The starting design was a 79-residue minibinder that laid its first helix across an acidic patch of a calcium-binding protein from Chromatiaceae, flanked by its N-terminal loop and third helix. All structures and binding effects here were predicted by computer, not measured in a lab.

Target: MPKHQIDEEREERIETEVLVDTYNDEEAVAGWSCYLGEKLSFPFQARCIKESQRSPLKLGETVQVLGMINDDECLTDMAVEVAWAGRTCGVPLSHLQGIDVDEQTAEAIADWQYWLASGNRL

Starting binder: QRRARRPFDYRALGLTRSQYIAAYRMMRRYAKAGRDGYFWLKQLRLSPEQKRVYRAFAEDYAERYPDRRAAREFLAVLQ

Folding the sequences together gives this model.
């Protein structure tokens, strides 16, 4: 069940801009991928707000986000390529919080996090 | 509360998951390009394999959603 904090404007944006004309899970993946790729202004700085075994980042660590990773395995998590320790690695976008990003980037990241927090999964 | 998504058997179309997603993304980008879409799509010089993948996707999508113009218009430019 969704939590009591429904954001009607964000719900409408997701339904009409992200998930419009999607019917199945694969189309929903593509919808989010298209939306995020269009709205995020790369590169941008971000802070790690969640750790996982799939990511080398520690909480609070600052990275530069370089772009979306379009590999099949990375699309479900909307993984992004980050500059880290003189190299690059993949991190789920939901594990990051933008630092001083433009409004469009901030809105898109928040839309994705909201959708996941509402109990949705790809 | 959102409507549950239904599983889809993209393998029945002879496509991998990655190919299906790429085809949908290409159709969606073509649709958003409006008047310029035909021109820029032709400039991509799609390979025969890319055309096979996109056509398989678009034919099925157009059949499932006959009232949607995007897939039919995409098919027309793929020839």
């Amino acid at each position: 069940m969704p939590k009591h904090q429904i954001d009607e404007e964000r719900e409408e944006r997701i339904e009409t801009e992200v998930l419009v004309d999607t019917y199945n899970d694969e189309e929903a993946v593509a919808g989010w991928s298209c939306y995020l790729g269009e709205k995020l202004s790369f590169p941008f700085q971000a802070r790690c707000i969640k750790e996982s075994q799939r990511s080398p980042l520690k909480l609070g660590e600052t990275v530069q986000v370089l772009g979306m990773i379009n590999d099949d395995e990375c699309l479900t998590d909307m993984a992004v390529e980050v500059a880290w320790a003189g190299r690059t690695c993949g991190v789920p976008l939901s594990h990051l919080q933008g630092i001083d990003v433009d409004e469009q980037t901030a809105e898109a990241i928040a839309d994705w996090q909201y959708w996941l927090a509402s109990g949705n999964r790809l | 509360q959102r409507r549950a998504r239904r599983p889809f058997d993209y393998r029945a179309l002879g496509l991998t998951r990655s190919q299906y997603i790429a085809a949908y993304r290409m159709m969606r980008r073509y649709a958003k390009a409006g008047r310029d879409g035909y021109f820029w799509l032709k400039q991509l010089r799609l390979s025969p394999e890319q055309k096979r993948v996109y056509r398989a996707f678009a034919e099925d999508y157009a059949e499932r959603y006959p009232d949607r113009r995007a897939a039919r218009e995409f098919l027309a430019v793929l020839q």

The binder's Tyr20, Ile21 and Tyr24 covered target Glu26, Glu27 and Ala30, while several basic side chains paired with surrounding carboxylates. Each mutant was built on the running best and compared with it. Swaps always refer to binder residues.

Arg25Lys changed a first-helix arginine that rested on target Ala30 and Cys34. The binder was predicted to bind more tightly, and the swap was kept. Lysine preserved both contacts and added a hydrogen bond to target Ser33, so its compact amine may fit here better than a broad guanidinium.

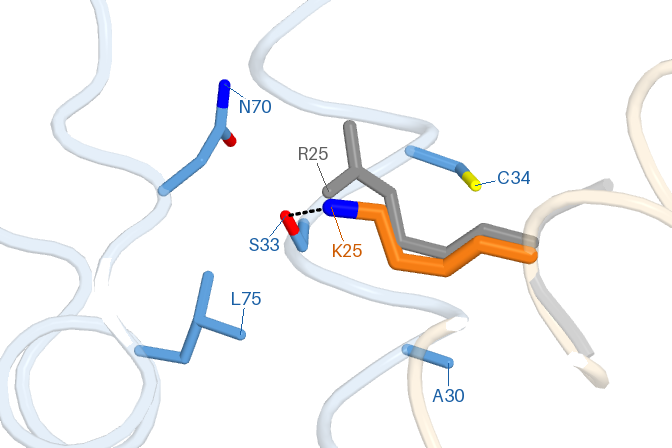
Arg25Lys, with the old side chain gray, the new one orange, and target Ala30, Ser33 and Cys34 blue. Dashes in these pictures mark polar contacts in a single prediction; the description keeps to bonds found in a majority of the models.

Arg17Tyr replaced a first-helix arginine that formed salt bridges with target Glu26 and Asp72 and a hydrogen bond to Thr76. The predicted effect on binding was detrimental. No reliable pose emerged, but a neutral ring would presumably serve poorly between two carboxylates.

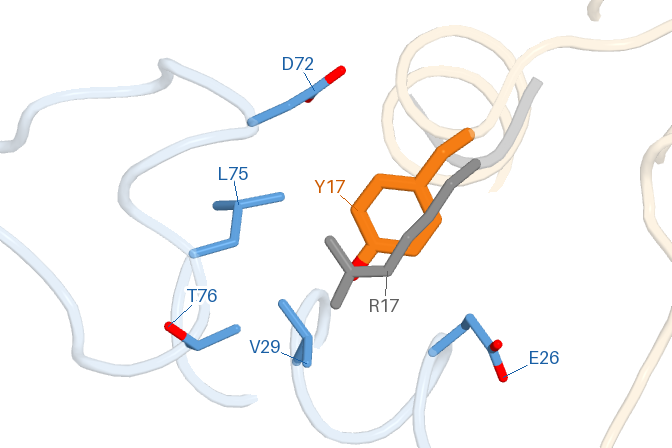
Arg17Tyr near target Glu26, Asp72 and Thr76.

Lys25Ile exchanged the new lysine, which touched target Ala30, Ser33 and Cys34. The modelled binder held the target about as firmly, and lysine stayed. Isoleucine kept the packing without the Ser33 hydrogen bond, suggesting that this bond was dispensable or that hydrophobic contact made up for it.

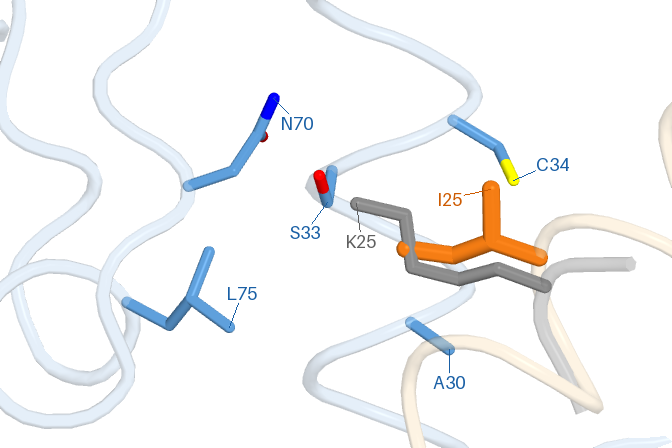
Lys25Ile beside target Ala30, Ser33 and Cys34.

Arg2Asn+Tyr10Leu altered the N-terminal loop, where Arg2 grazed target Leu19 and Thr22 and Tyr10 lay against target Glu26. Binding probably deteriorated, going by the prediction. The binder could not be placed with confidence, so lost charge and lost aromatic packing both remained possible causes.

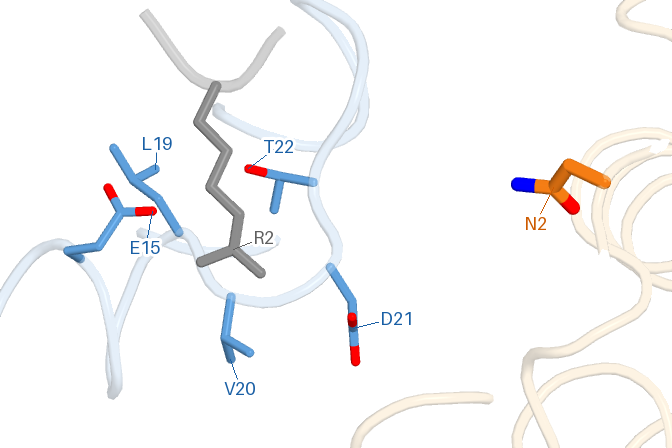
Arg2Asn laid onto the earlier pose, near target Glu15, Leu19 and Thr22.

Ile21Phe+Tyr65Phe changed a first-helix isoleucine nestled against target Glu26, Val29 and Ala30, plus a loop tyrosine leaning on target Tyr23. In the model, this mutant appeared to bind far less tightly. There was no trustworthy pose to inspect. A ring might crowd position 21, although neither swap was tested alone.

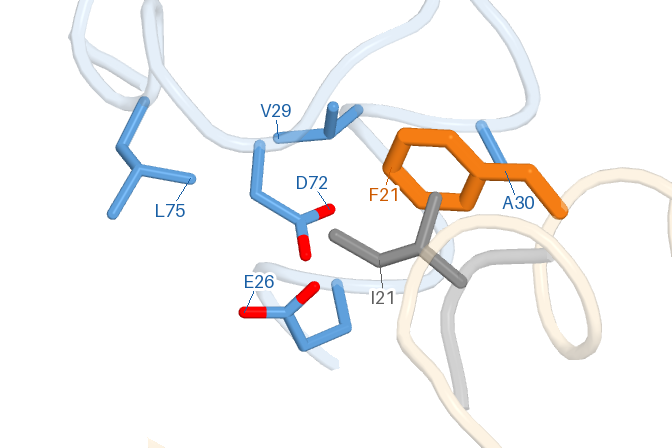
Ile21Phe among target Glu26, Val29 and Ala30.

Ala31Arg+Tyr61Arg replaced a first-helix alanine with no stable contact and a third-helix tyrosine that touched target Tyr23 and hydrogen-bonded to the Asp21 backbone. The computed effect was strongly favorable, making this the running best.

Arg31 formed a salt bridge with target Asp21, while Arg61 kept the tyrosine's contacts and added a bridge to target Glu27. Binder Arg6 also gained backbone hydrogen bonds with target Asp25, though binder Arg5 and Ile21 lost some packing. Better charge matching was the likely reason, with the credit belonging to the pair.

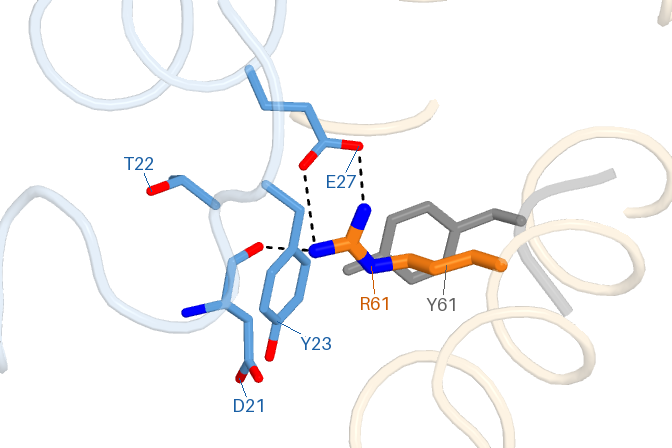
Tyr61Arg beside target Asp21, Tyr23 and Glu27.

Tyr24Phe removed a first-helix hydroxyl that bonded to the backbone of target Val20, on a ring covering Thr22, Glu27 and Ala30. The binder was predicted to hold the target much less firmly. The ring still packed, but the hydrogen bond vanished, as did the bridge from binder Arg5 to target Asp25. The hydroxyl may have helped position this particular design.

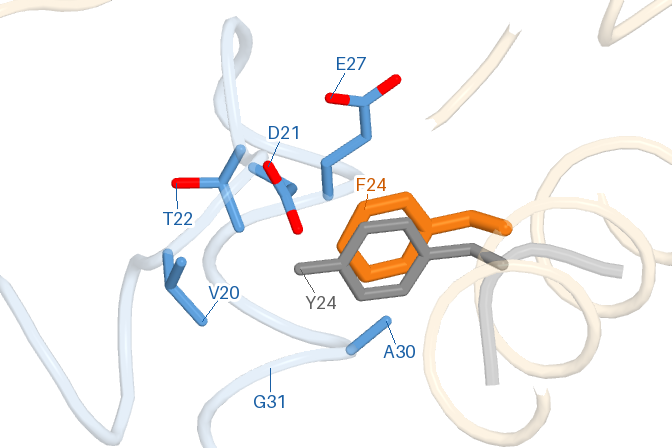
Tyr24Phe with target Val20, Thr22, Glu27 and Ala30.

Arg2Leu+Tyr10Thr+Tyr65Phe changed loop residues that touched target Gly119, Glu26 and Tyr23, respectively, with Arg2 also close to the like-charged target Arg121. Predicted binding deteriorated. Leu2 escaped that repulsion but lost a hydrogen bond to the Gly119 backbone, Thr10 hardly reached Glu26, and Phe65 packed as before. Binder Arg68 also lost its bridge to target Asp21. Shrinking position 10 was one plausible cost.

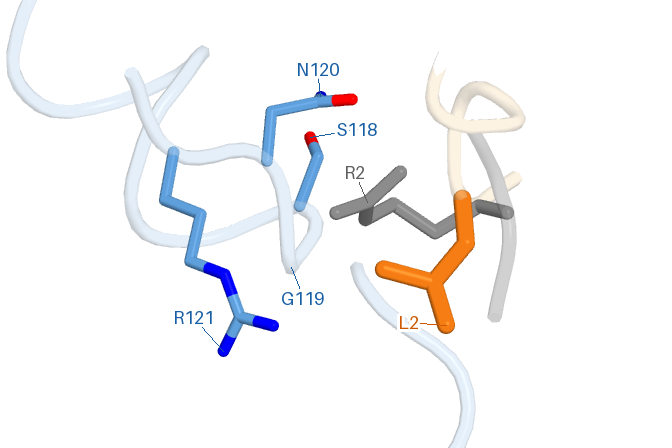
Arg2Leu near target Gly119 and Arg121.

Arg6Asn+Ala22Arg+Tyr24Phe involved the loop and first helix. Arg6 lay on target Tyr23 and bonded through its backbone to Asp25, Ala22 skimmed target Asp72, and Tyr24 still bonded to target Val20. The binder appeared to bind more tightly in the prediction, and all three swaps were carried forward.

Asn6 kept the Asp25 bonds, added one to the Tyr23 backbone and rested against target Asn24. Binder Arg5 and Phe8 gained hydrogen bonds to target Leu122 and Glu26, respectively. Arg22 merely brushed Asp72, and Phe24 packed without the Val20 bond. Since Tyr24Phe alone had hurt, a better-seated loop may have offset the missing hydroxyl or made it unnecessary.

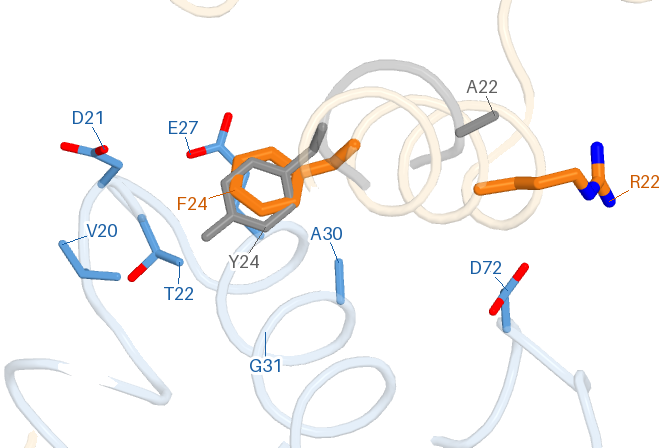
Tyr24Phe and Ala22Arg with target Thr22, Glu27, Ala30 and Asp72.

Ala4Ile+Arg29Lys changed a loop residue grazing target Asp25 and a first-helix residue grazing target Cys34. The modelled effect was severely detrimental. Neither replacement made a lasting contact, and binder Arg5 lost its links to target Asp25 and Leu122. A branched side chain next to Arg5 might have unsettled the loop, but the lysine could also have contributed.

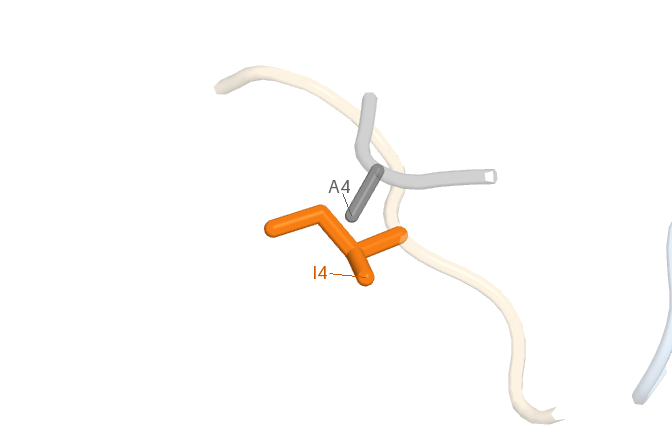
Ala4Ile, with no target residue close enough to draw.

Glu59Leu replaced a third-helix glutamate that had no consistent contact with the target. The computed hold on the target was far weaker. Leucine made no contact either, yet binder Arg5 and Asn6 lost interactions, and binder Asp67 came near the like-charged target Asp21. Local contacts did not explain this, so the effect was presumably indirect.

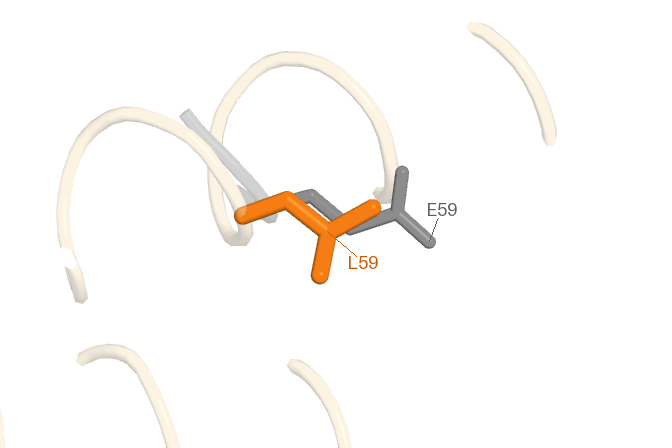
Glu59Leu, with no target residue in drawing range.

Arg17Leu+Phe24Tyr+Arg29Tyr altered the first helix, where Arg17 paired with target Glu26, Phe24 covered target Thr22, Glu27 and Ala30, and Arg29 brushed target Cys34. Binding was expected to deteriorate sharply. Leu17 touched target Leu75 in place of the salt bridge, Tyr24 did not recover its Val20 bond, and Tyr29 found no partner. Losing two positive charges against an acidic surface probably mattered, in line with Arg17Tyr.

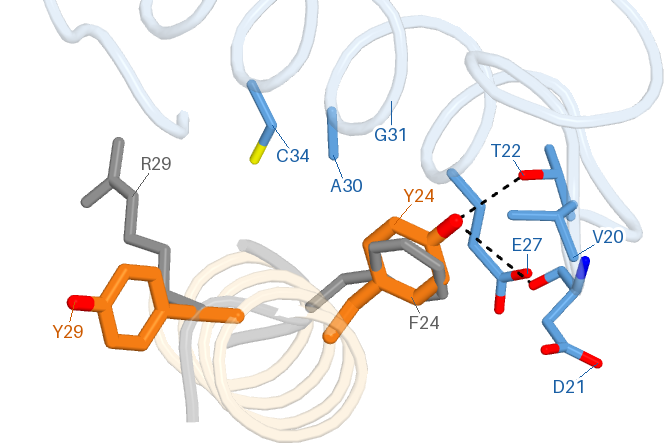
Phe24Tyr and Arg29Tyr with target Val20, Glu27, Ala30 and Cys34.

Pro7Asp+Ser18Leu swapped a loop proline at the edge of target Asp25 and Glu26 and a first-helix serine against target Asp72 and Glu73. The binder was predicted to bind far less tightly. No dependable pose was found, but both swaps looked chemically awkward, placing an acid and a greasy side chain near carboxylates.

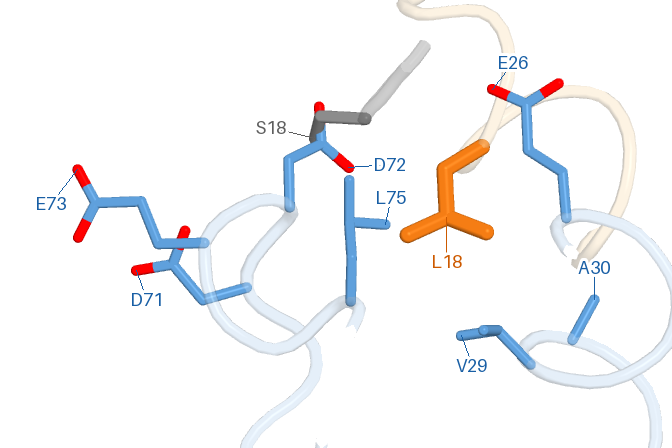
Ser18Leu near target Asp72, Glu73 and Leu75.

Leu44Ala trimmed a second-helix leucine with no regular target contact. Its effect on computed binding was strongly detrimental. Alanine also stayed off the target, while binder Arg5 and Asn6 lost hydrogen bonds and Arg28 gained a bridge to target Glu38. The leucine may have supported the binder's fold, though the interface contacts could not show that.

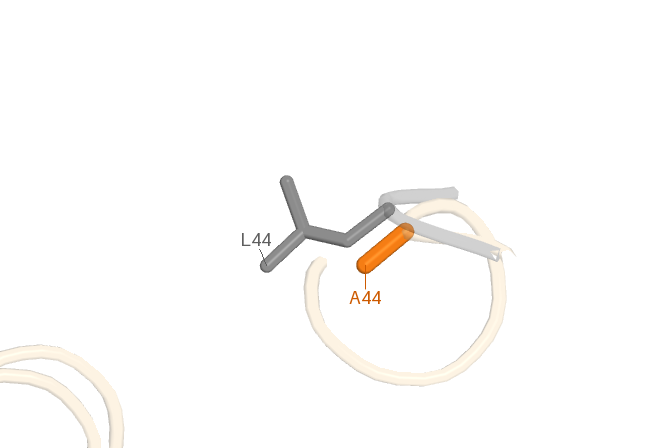
Leu44Ala, with the old binder laid onto the new pose and no target residue near enough to draw.

Ser18Leu+Tyr65Arg changed the serine beside target Asp72 and Glu73 and the loop tyrosine on target Tyr23. The modelled binder held on much less firmly. Arg65 kept the Tyr23 contact and bridged to target Glu27, but Leu18 lost Glu73 and the N-terminal loop shed bonds. An added salt bridge apparently could not compensate.

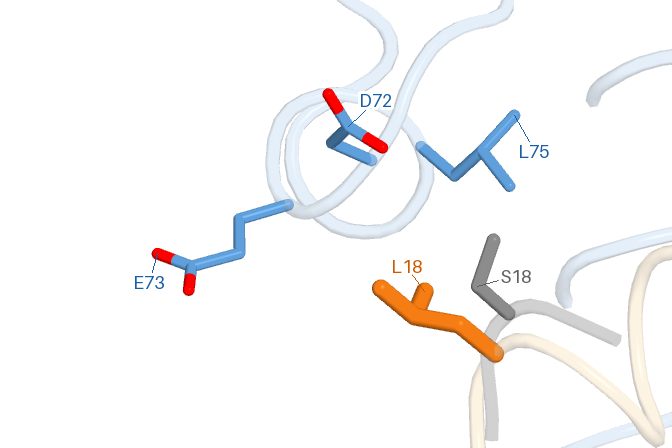
Ser18Leu beside target Asp72, Glu73 and Leu75.

Tyr30Ala+Val53Ile altered first- and third-helix residues that did not steadily touch the target. By the prediction, binding probably worsened greatly. Neither new residue engaged the target, yet binder Asn6 lost its backbone bonds to target Asp25. Disturbed packing within the binder was a possible cause.

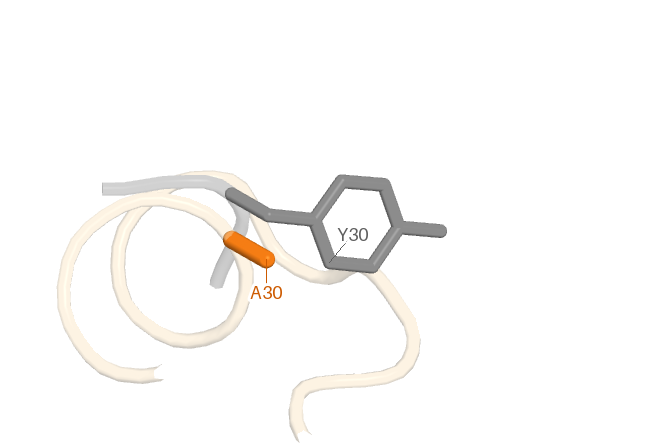
Tyr30Ala, with no target residue close enough to show.

Tyr10Pro+Ser18Leu+Arg28Leu replaced the loop tyrosine on target Glu26, the serine by target Asp72 and Glu73, and a first-helix arginine that bonded to the backbone of target Val18 and Val20. Predicted binding was far looser. The pose shifted, Pro10 lost contact, Leu18 kept only Asp72, and Leu28 scarcely reached Val20. Leucine's side chain cannot donate arginine's hydrogen bonds, which may have contributed, but no swap was isolated.

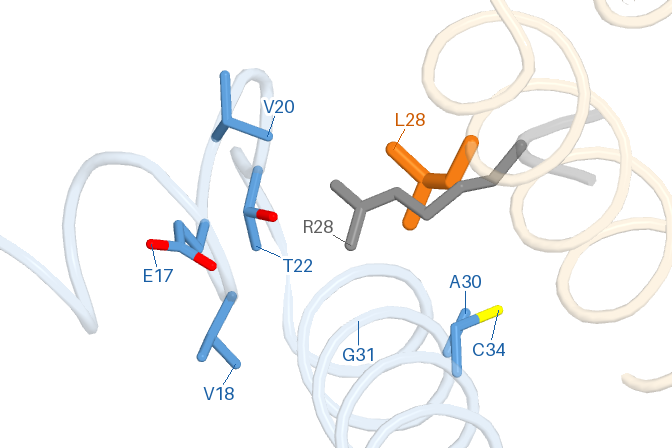
Arg28Leu near target Val18, Val20 and Cys34.

The best design overall carried Arg6Asn+Ala22Arg+Tyr24Phe+Arg25Lys+Ala31Arg+Tyr61Arg. It had a confidently modelled interface and was predicted to bind far better than the start.

Final binder: QRRARNPFDYRALGLTRSQYIRAFKMMRRYRKAGRDGYFWLKQLRLSPEQKRVYRAFAEDRAERYPDRRAAREFLAVLQ

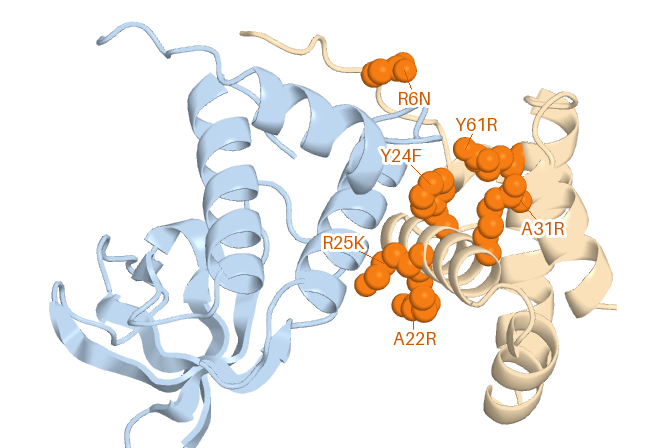
The final complex, with the target pale blue, the binder pale orange and the changed side chains as orange spheres.

For this target, the predictions favored a packed center ringed by positive charge. The center used binder Tyr20 to hydrogen-bond with target Asn24 and Glu27, with Ile21 and an aromatic residue at 24 over target Ala30. Phenylalanine at 24 was favored only alongside Asn6 and Arg22. Around the center, binder Arg17 paired with target Glu26, Arg61 with Glu27, Lys32 with Glu38 and Arg68 with Asp21, while Arg28 donated hydrogen bonds to the target backbone. Position 25 accepted lysine or isoleucine.

The predictions also favored an N-terminal loop fastened along target Tyr23 to Glu26 by binder Arg5, Asn6, Phe8 and Tyr10. They disfavored mutants with a neutral residue at 17, leucine in place of the small polar Ser18, a bulky ring at 21 or no ring at 10, although most of that evidence came from combined swaps. They also argued against treating Leu44 and Glu59 as free positions, even though neither steadily touched the target.